Editing a nanobody against a YbaB/EbfC nucleoid-associated protein

The starting design is a nanobody set against helices and loops of a YbaB/EbfC family nucleoid-associated protein from an unclassified Nocardioides. All structures and binding outcomes here come from computer prediction, not measurement.

Target: MIKPETDMKRMLEQMTAQVEKTKAVAREVAELQVEGEVAEGHIKVTVTATGSLVGVHLDPKAMRMPSEDLAEAIVEASRVATQNAAVRVREIWAENGVQSDLDVASLIQGSADVETDIDKRVDEAKEAMRRHGI

Starting binder: QVQLVESGGGLVQPRGSLRLSCAASGFEILFYRVSWYRQAPGKEREMVSTILGALGKTNYSDSVKGRFTISRDNAKNTVYLHMNSLKPEDTAVYYCNAYGAGDNPWGQGTQVTVSS

Numbering runs sequentially along each chain, and edits are always to the binder. In CDR1, Phe31 nestles among target His42, Lys61, Ala62 and Met65. In CDR2, Leu55 rests against target Val38, Glu72, Ala73 and Glu76. Binder Glu28, Arg33 and Lys57 form salt bridges with target Lys61, Asp69 and Glu72, respectively. Each round is compared with the working design, the best so far.

1. What follows when Phe31Tyr adds a hydroxyl to the ring beside target His42 and Met65, and Arg33Phe replaces the partner of target Asp69? Prediction: The pair strongly destabilizes the complex, leaving no reliable pose. The hydroxyl may fit poorly, and phenylalanine cannot form a salt bridge. The working design stays unchanged.

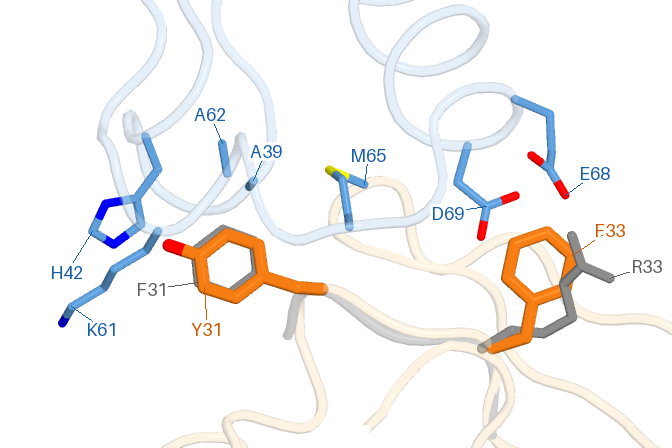
Phe31Tyr and Arg33Phe overlaid on the earlier pose near target His42, Met65 and Asp69, with old side chains gray, new ones orange and target residues blue. Throughout, dashed lines are the polar contacts of just the one model drawn; the text counts only contacts that most of the models share.

2. How does the complex respond to Phe31Lys, at the contact with target Lys61 and Met65, plus Leu55Phe, against target Val38 and Ala73? Prediction: It is greatly destabilized, and the binder's placement becomes uncertain. Two neighboring lysines could repel, while the new ring could be too bulky.

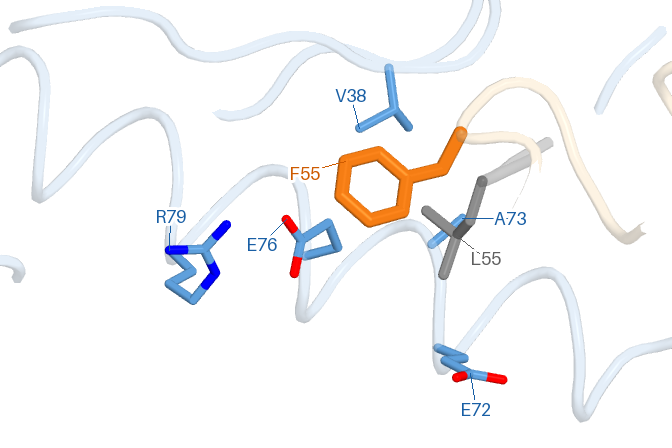
Leu55Phe overlaid on the earlier pose beside target Val38, Ala73 and Glu76.

3. Phe31Trp and Ala54Trp enlarge two residues touching target Met65, while Lys57Leu removes the charge facing target Glu72. What results? Prediction: Stability falls sharply, with no dependable pose. Crowding and a missing salt bridge are both plausible causes.

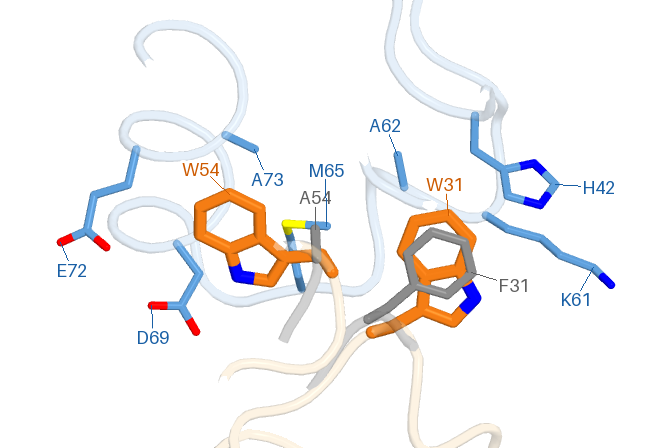
Phe31Trp and Ala54Trp with target His42, Met65 and Asp69.

4. What comes of Leu55Ile beside target Val38 and Ala73, Lys57Arg at the bridge to target Glu72, and Gly102Tyr at a CDR3 position with no lasting contact? Prediction: Together they stabilize the complex, and all three enter the working design. Ile55 touches target Val38, Ala73 and Glu76, Arg57 keeps the bridge, and Tyr102 finds no regular partner. Better shape or charge pairing may help, but no edit can be credited alone.

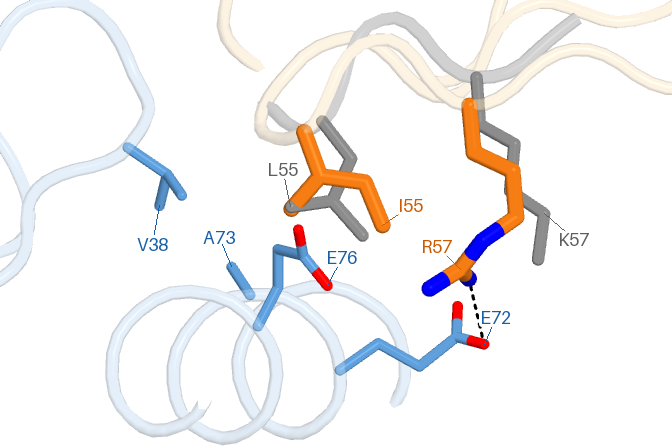
Leu55Ile and Lys57Arg with target Val38, Glu72, Ala73 and Glu76.

5. What does Arg33His do in CDR1, where arginine pairs with target Asp69? Prediction: It destabilizes the complex. His33 still touches that aspartate but forms no salt bridge, and binder Ile55 loses target Val38. A shorter, mostly neutral side chain probably serves this acidic patch less well.

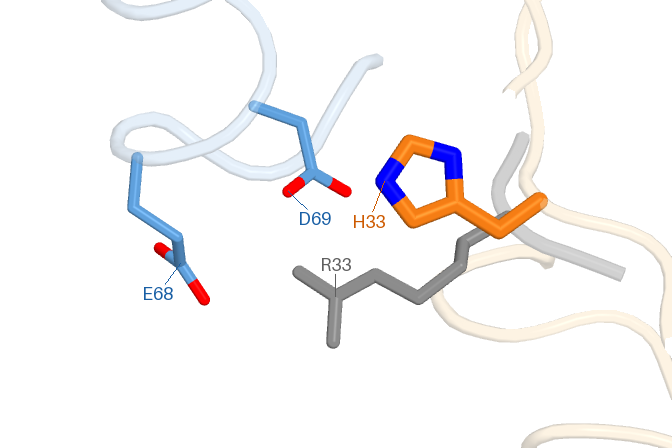
Arg33His beside target Glu68 and Asp69.

6. How does Arg33Tyr fare at the same bridge to target Asp69? Prediction: The complex loses stability. Tyr33 lies against target Asp69 and hydrogen-bonds to target Glu72, which apparently does not make up for the lost charge.

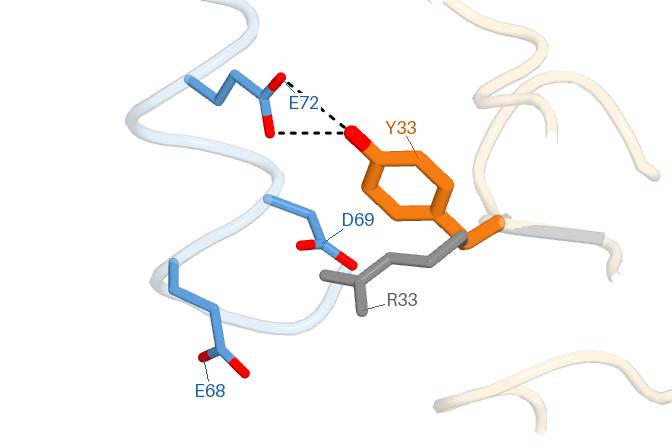
Arg33Tyr with target Glu68, Asp69 and Glu72.

7. What happens when Leu30Phe puts a ring where CDR1 meets target Ala39 and Glu40? Prediction: This single edit severely destabilizes the complex. Phe30 touches the same residues, but a backbone hydrogen bond between binder Ala54 and target Ala39 disappears. The larger ring may nudge this target loop away from CDR2.

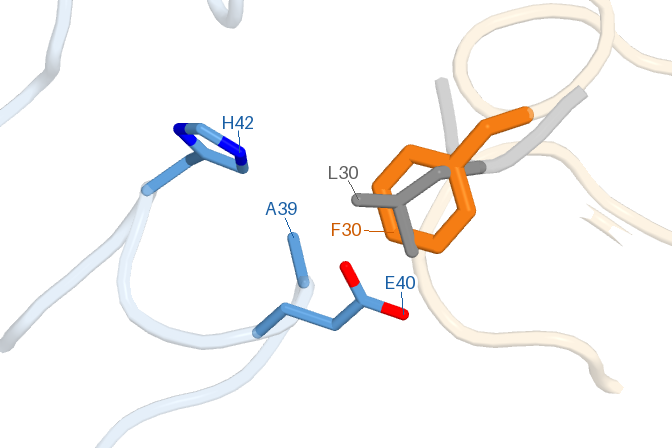
Leu30Phe beside target Ala39, Glu40 and His42.

8. Tyr32Phe removes a hydroxyl from the CDR1 ring touching target Pro66, and Arg57Ser shortens the partner of target Glu72. What is the effect? Prediction: The edits destabilize the complex. Phe32 contacts target Arg64 and Pro66, but Ser57 has no lasting partner and Ile55 loses target Val38. The missing salt bridge is a likely, though unseparated, cause.

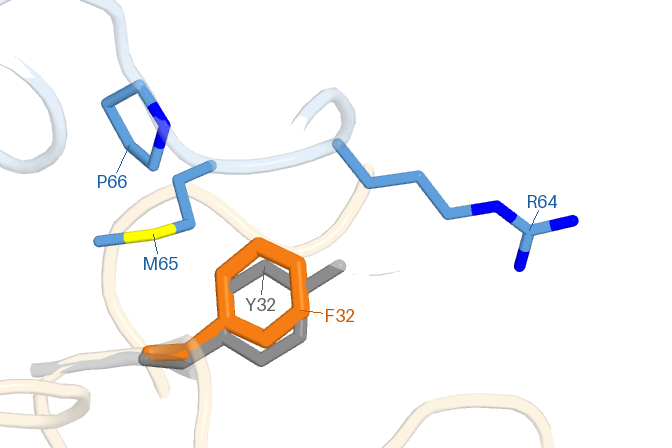
Tyr32Phe with target Arg64, Met65 and Pro66.

9. What about Ile29Leu, at a CDR1 position without regular target contact, plus Tyr99Asn, where CDR3 touches target Pro66 and hydrogen-bonds to target Glu68? Prediction: The complex is stabilized, and both edits are kept. Leu29 remains off the interface and Asn99 only grazes target Pro66. Binder Arg33 adds a bridge to target Glu72, while Ala54 shifts its contact from target Met65 to Ala39. The loops may settle more favorably through either edit.

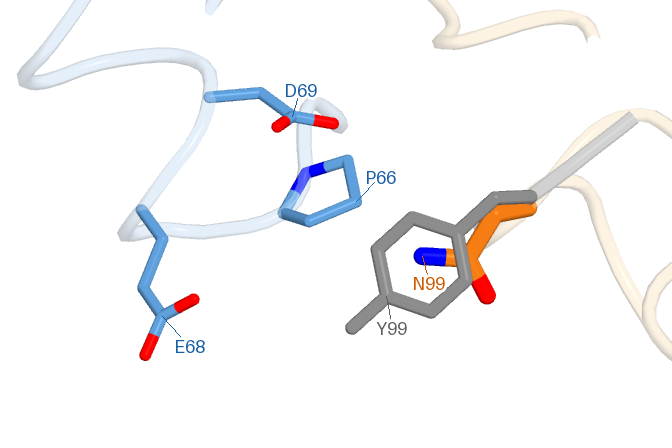
Tyr99Asn near target Pro66, Glu68 and Asp69.

10. What follows from shrinking two side chains, with Tyr32Ile against target Pro66 and Ile55Val against target Val38, Glu72, Ala73 and Glu76? Prediction: A large destabilization leaves the binding arrangement unresolved. Either smaller residue might cover too little of the target.

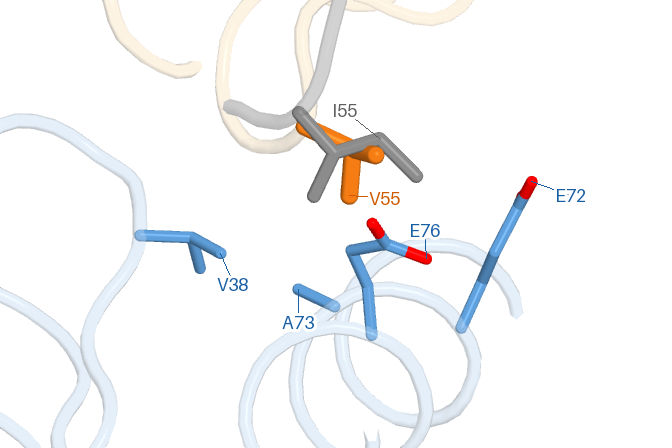
Ile55Val with target Val38, Glu72, Ala73 and Glu76.

11. Phe31Gln replaces the ring beside target Met65, while Arg33Lys and CDR2's Leu52Tyr alter two residues contacting target Asp69 and Glu72. How do they fare? Prediction: They greatly destabilize the complex, and no trustworthy pose emerges. Lost nonpolar surface, lysine's shorter reach and tyrosine's bulk could each contribute.

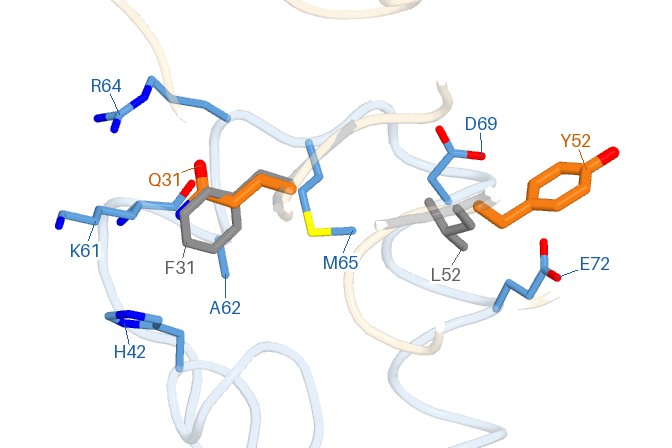
Phe31Gln and Leu52Tyr overlaid on the earlier pose near target Met65, Asp69 and Glu72.

12. What results from Glu28Met at the bridge to target Lys61, Leu30His against target Ala39 and Glu40, and Ile55Leu beside target Val38? Prediction: The complex is heavily destabilized, with no clear placement for the binder. Leu55 was compatible with the starting pose, so suspicion falls more on the lost charge or the polar histidine.

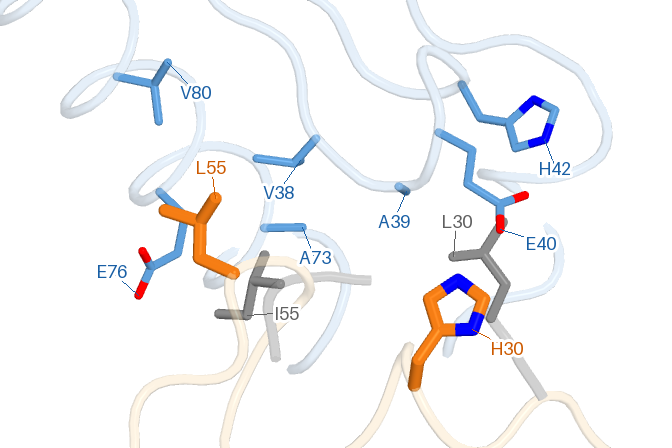
Ile55Leu and Leu30His with target Val38, Ala39, Glu40 and Glu76.

13. What does Gly53Val do at a CDR2 position lacking any consistent target contact? Prediction: It stabilizes the complex and joins the working design. Val53 has no steady partner either, yet binder Ala54 regains target Met65, Arg33 settles against target Asp69, and Ala101 forms a backbone hydrogen bond with target Arg64. Binder Tyr32 leaves target Pro66. Valine may act indirectly by restricting a flexible loop.

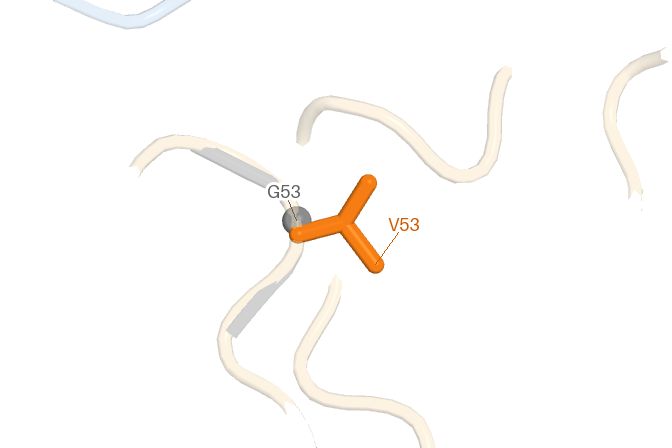
Gly53Val, with no target residue near enough to be drawn.

14. How does the complex take Phe31Ile, among target His42, Lys61, Ala62 and Met65, plus Tyr102His, where tyrosine now touches target Arg64? Prediction: It is destabilized. Ile31 meets target Lys61, Arg64 and Met65 but misses His42 and Ala62. His102 makes no lasting contact, and binder Ala101 loses its backbone bond. Both replacements may fill their spaces less well.

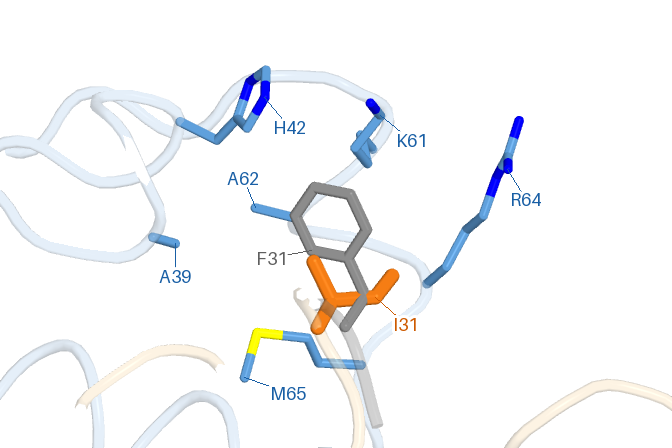
Phe31Ile with target His42, Lys61, Ala62, Arg64 and Met65.

15. Leu52Asn, against target Asp69 and Glu72, and Ile55Lys, against target Val38, Glu72, Ala73 and Glu76, make CDR2 more polar. What happens? Prediction: Stability drops steeply. Asn52 hydrogen-bonds to target Glu72, and Lys55 bridges to target Glu76 but sits near positively charged target Arg79. Binder Arg33 loses its bridge to target Glu72, and Ala54 loses its hold on target Ala39. Repulsion and lost contacts seem to outweigh the new bonds.

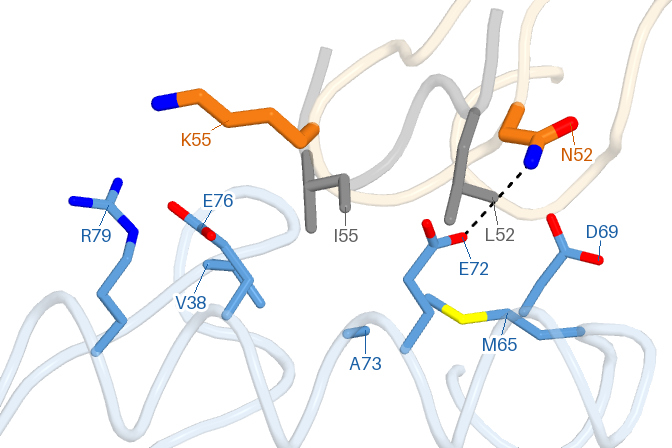
Ile55Lys and Leu52Asn with target Asp69, Glu72, Glu76 and Arg79.

16. What comes of combining Phe31Ile, beside target His42 and Ala62, with Leu52Asn, beside target Asp69 and Glu72? Prediction: The combination strongly destabilizes the complex. Ile31 retains only target Lys61 and Met65, while Asn52 hydrogen-bonds to target Glu72. The loss exceeds that of round 14, suggesting that this bond is a poor substitute for leucine's packing, although Leu52Asn is never tried alone.

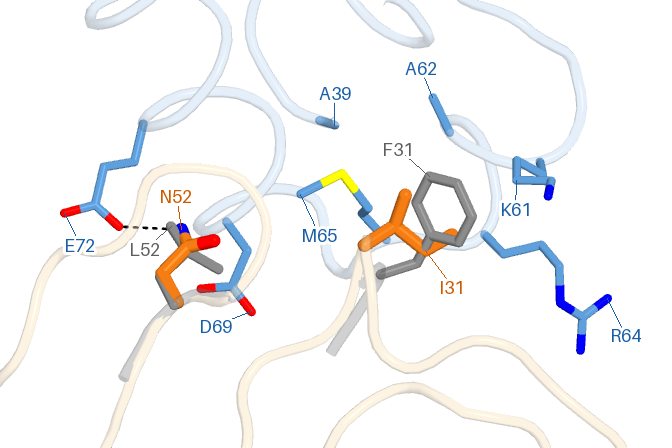
Phe31Ile and Leu52Asn with target Lys61, Met65, Asp69 and Glu72.

The best design overall comes from round 13 and is predicted to form a far more stable complex than the start. It carries Ile29Leu, Gly53Val, Leu55Ile, Lys57Arg, Tyr99Asn and Gly102Tyr.

Final binder: QVQLVESGGGLVQPRGSLRLSCAASGFELLFYRVSWYRQAPGKEREMVSTILVAIGRTNYSDSVKGRFTISRDNAKNTVYLHMNSLKPEDTAVYYCNANGAYDNPWGQGTQVTVSS

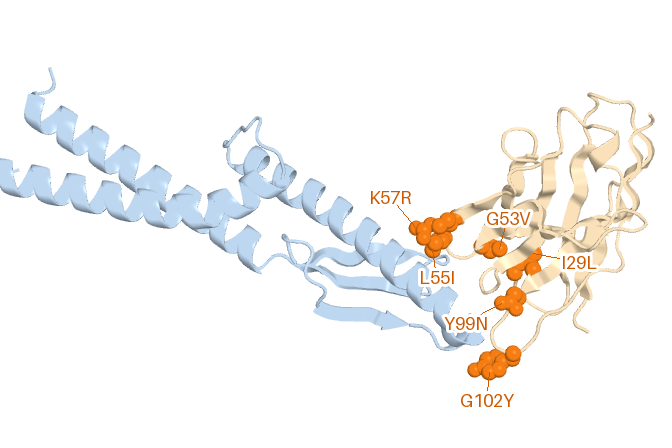
The final complex, with the target pale blue, the binder pale orange and side chains that differ from the start as orange spheres.

Against this target, the predictions favor closely fitted nonpolar side chains: binder Phe31 among target His42, Lys61, Ala62 and Met65; Leu30 and small Ala54 at the target's Ala39 loop; and Leu52 and Ile55 along the target helix that includes Asp69 to Glu76. That helix is acidic and also favors long, positive side chains, supplied by binder Arg33 and Arg57. Around these, binder Glu28 pairs with target Lys61, framework Asn74 hydrogen-bonds to target Glu40, and binder Ala101 and Tyr102 hold target Arg64. Valine is favored over glycine at binder position 53, probably as loop support.

The predictions disfavor phenylalanine at binder position 30 and histidine or tyrosine at 33. On the less direct evidence of combined edits, they also argue against replacing Phe31, removing the charge at 57, or making 52 and 55 polar or aromatic.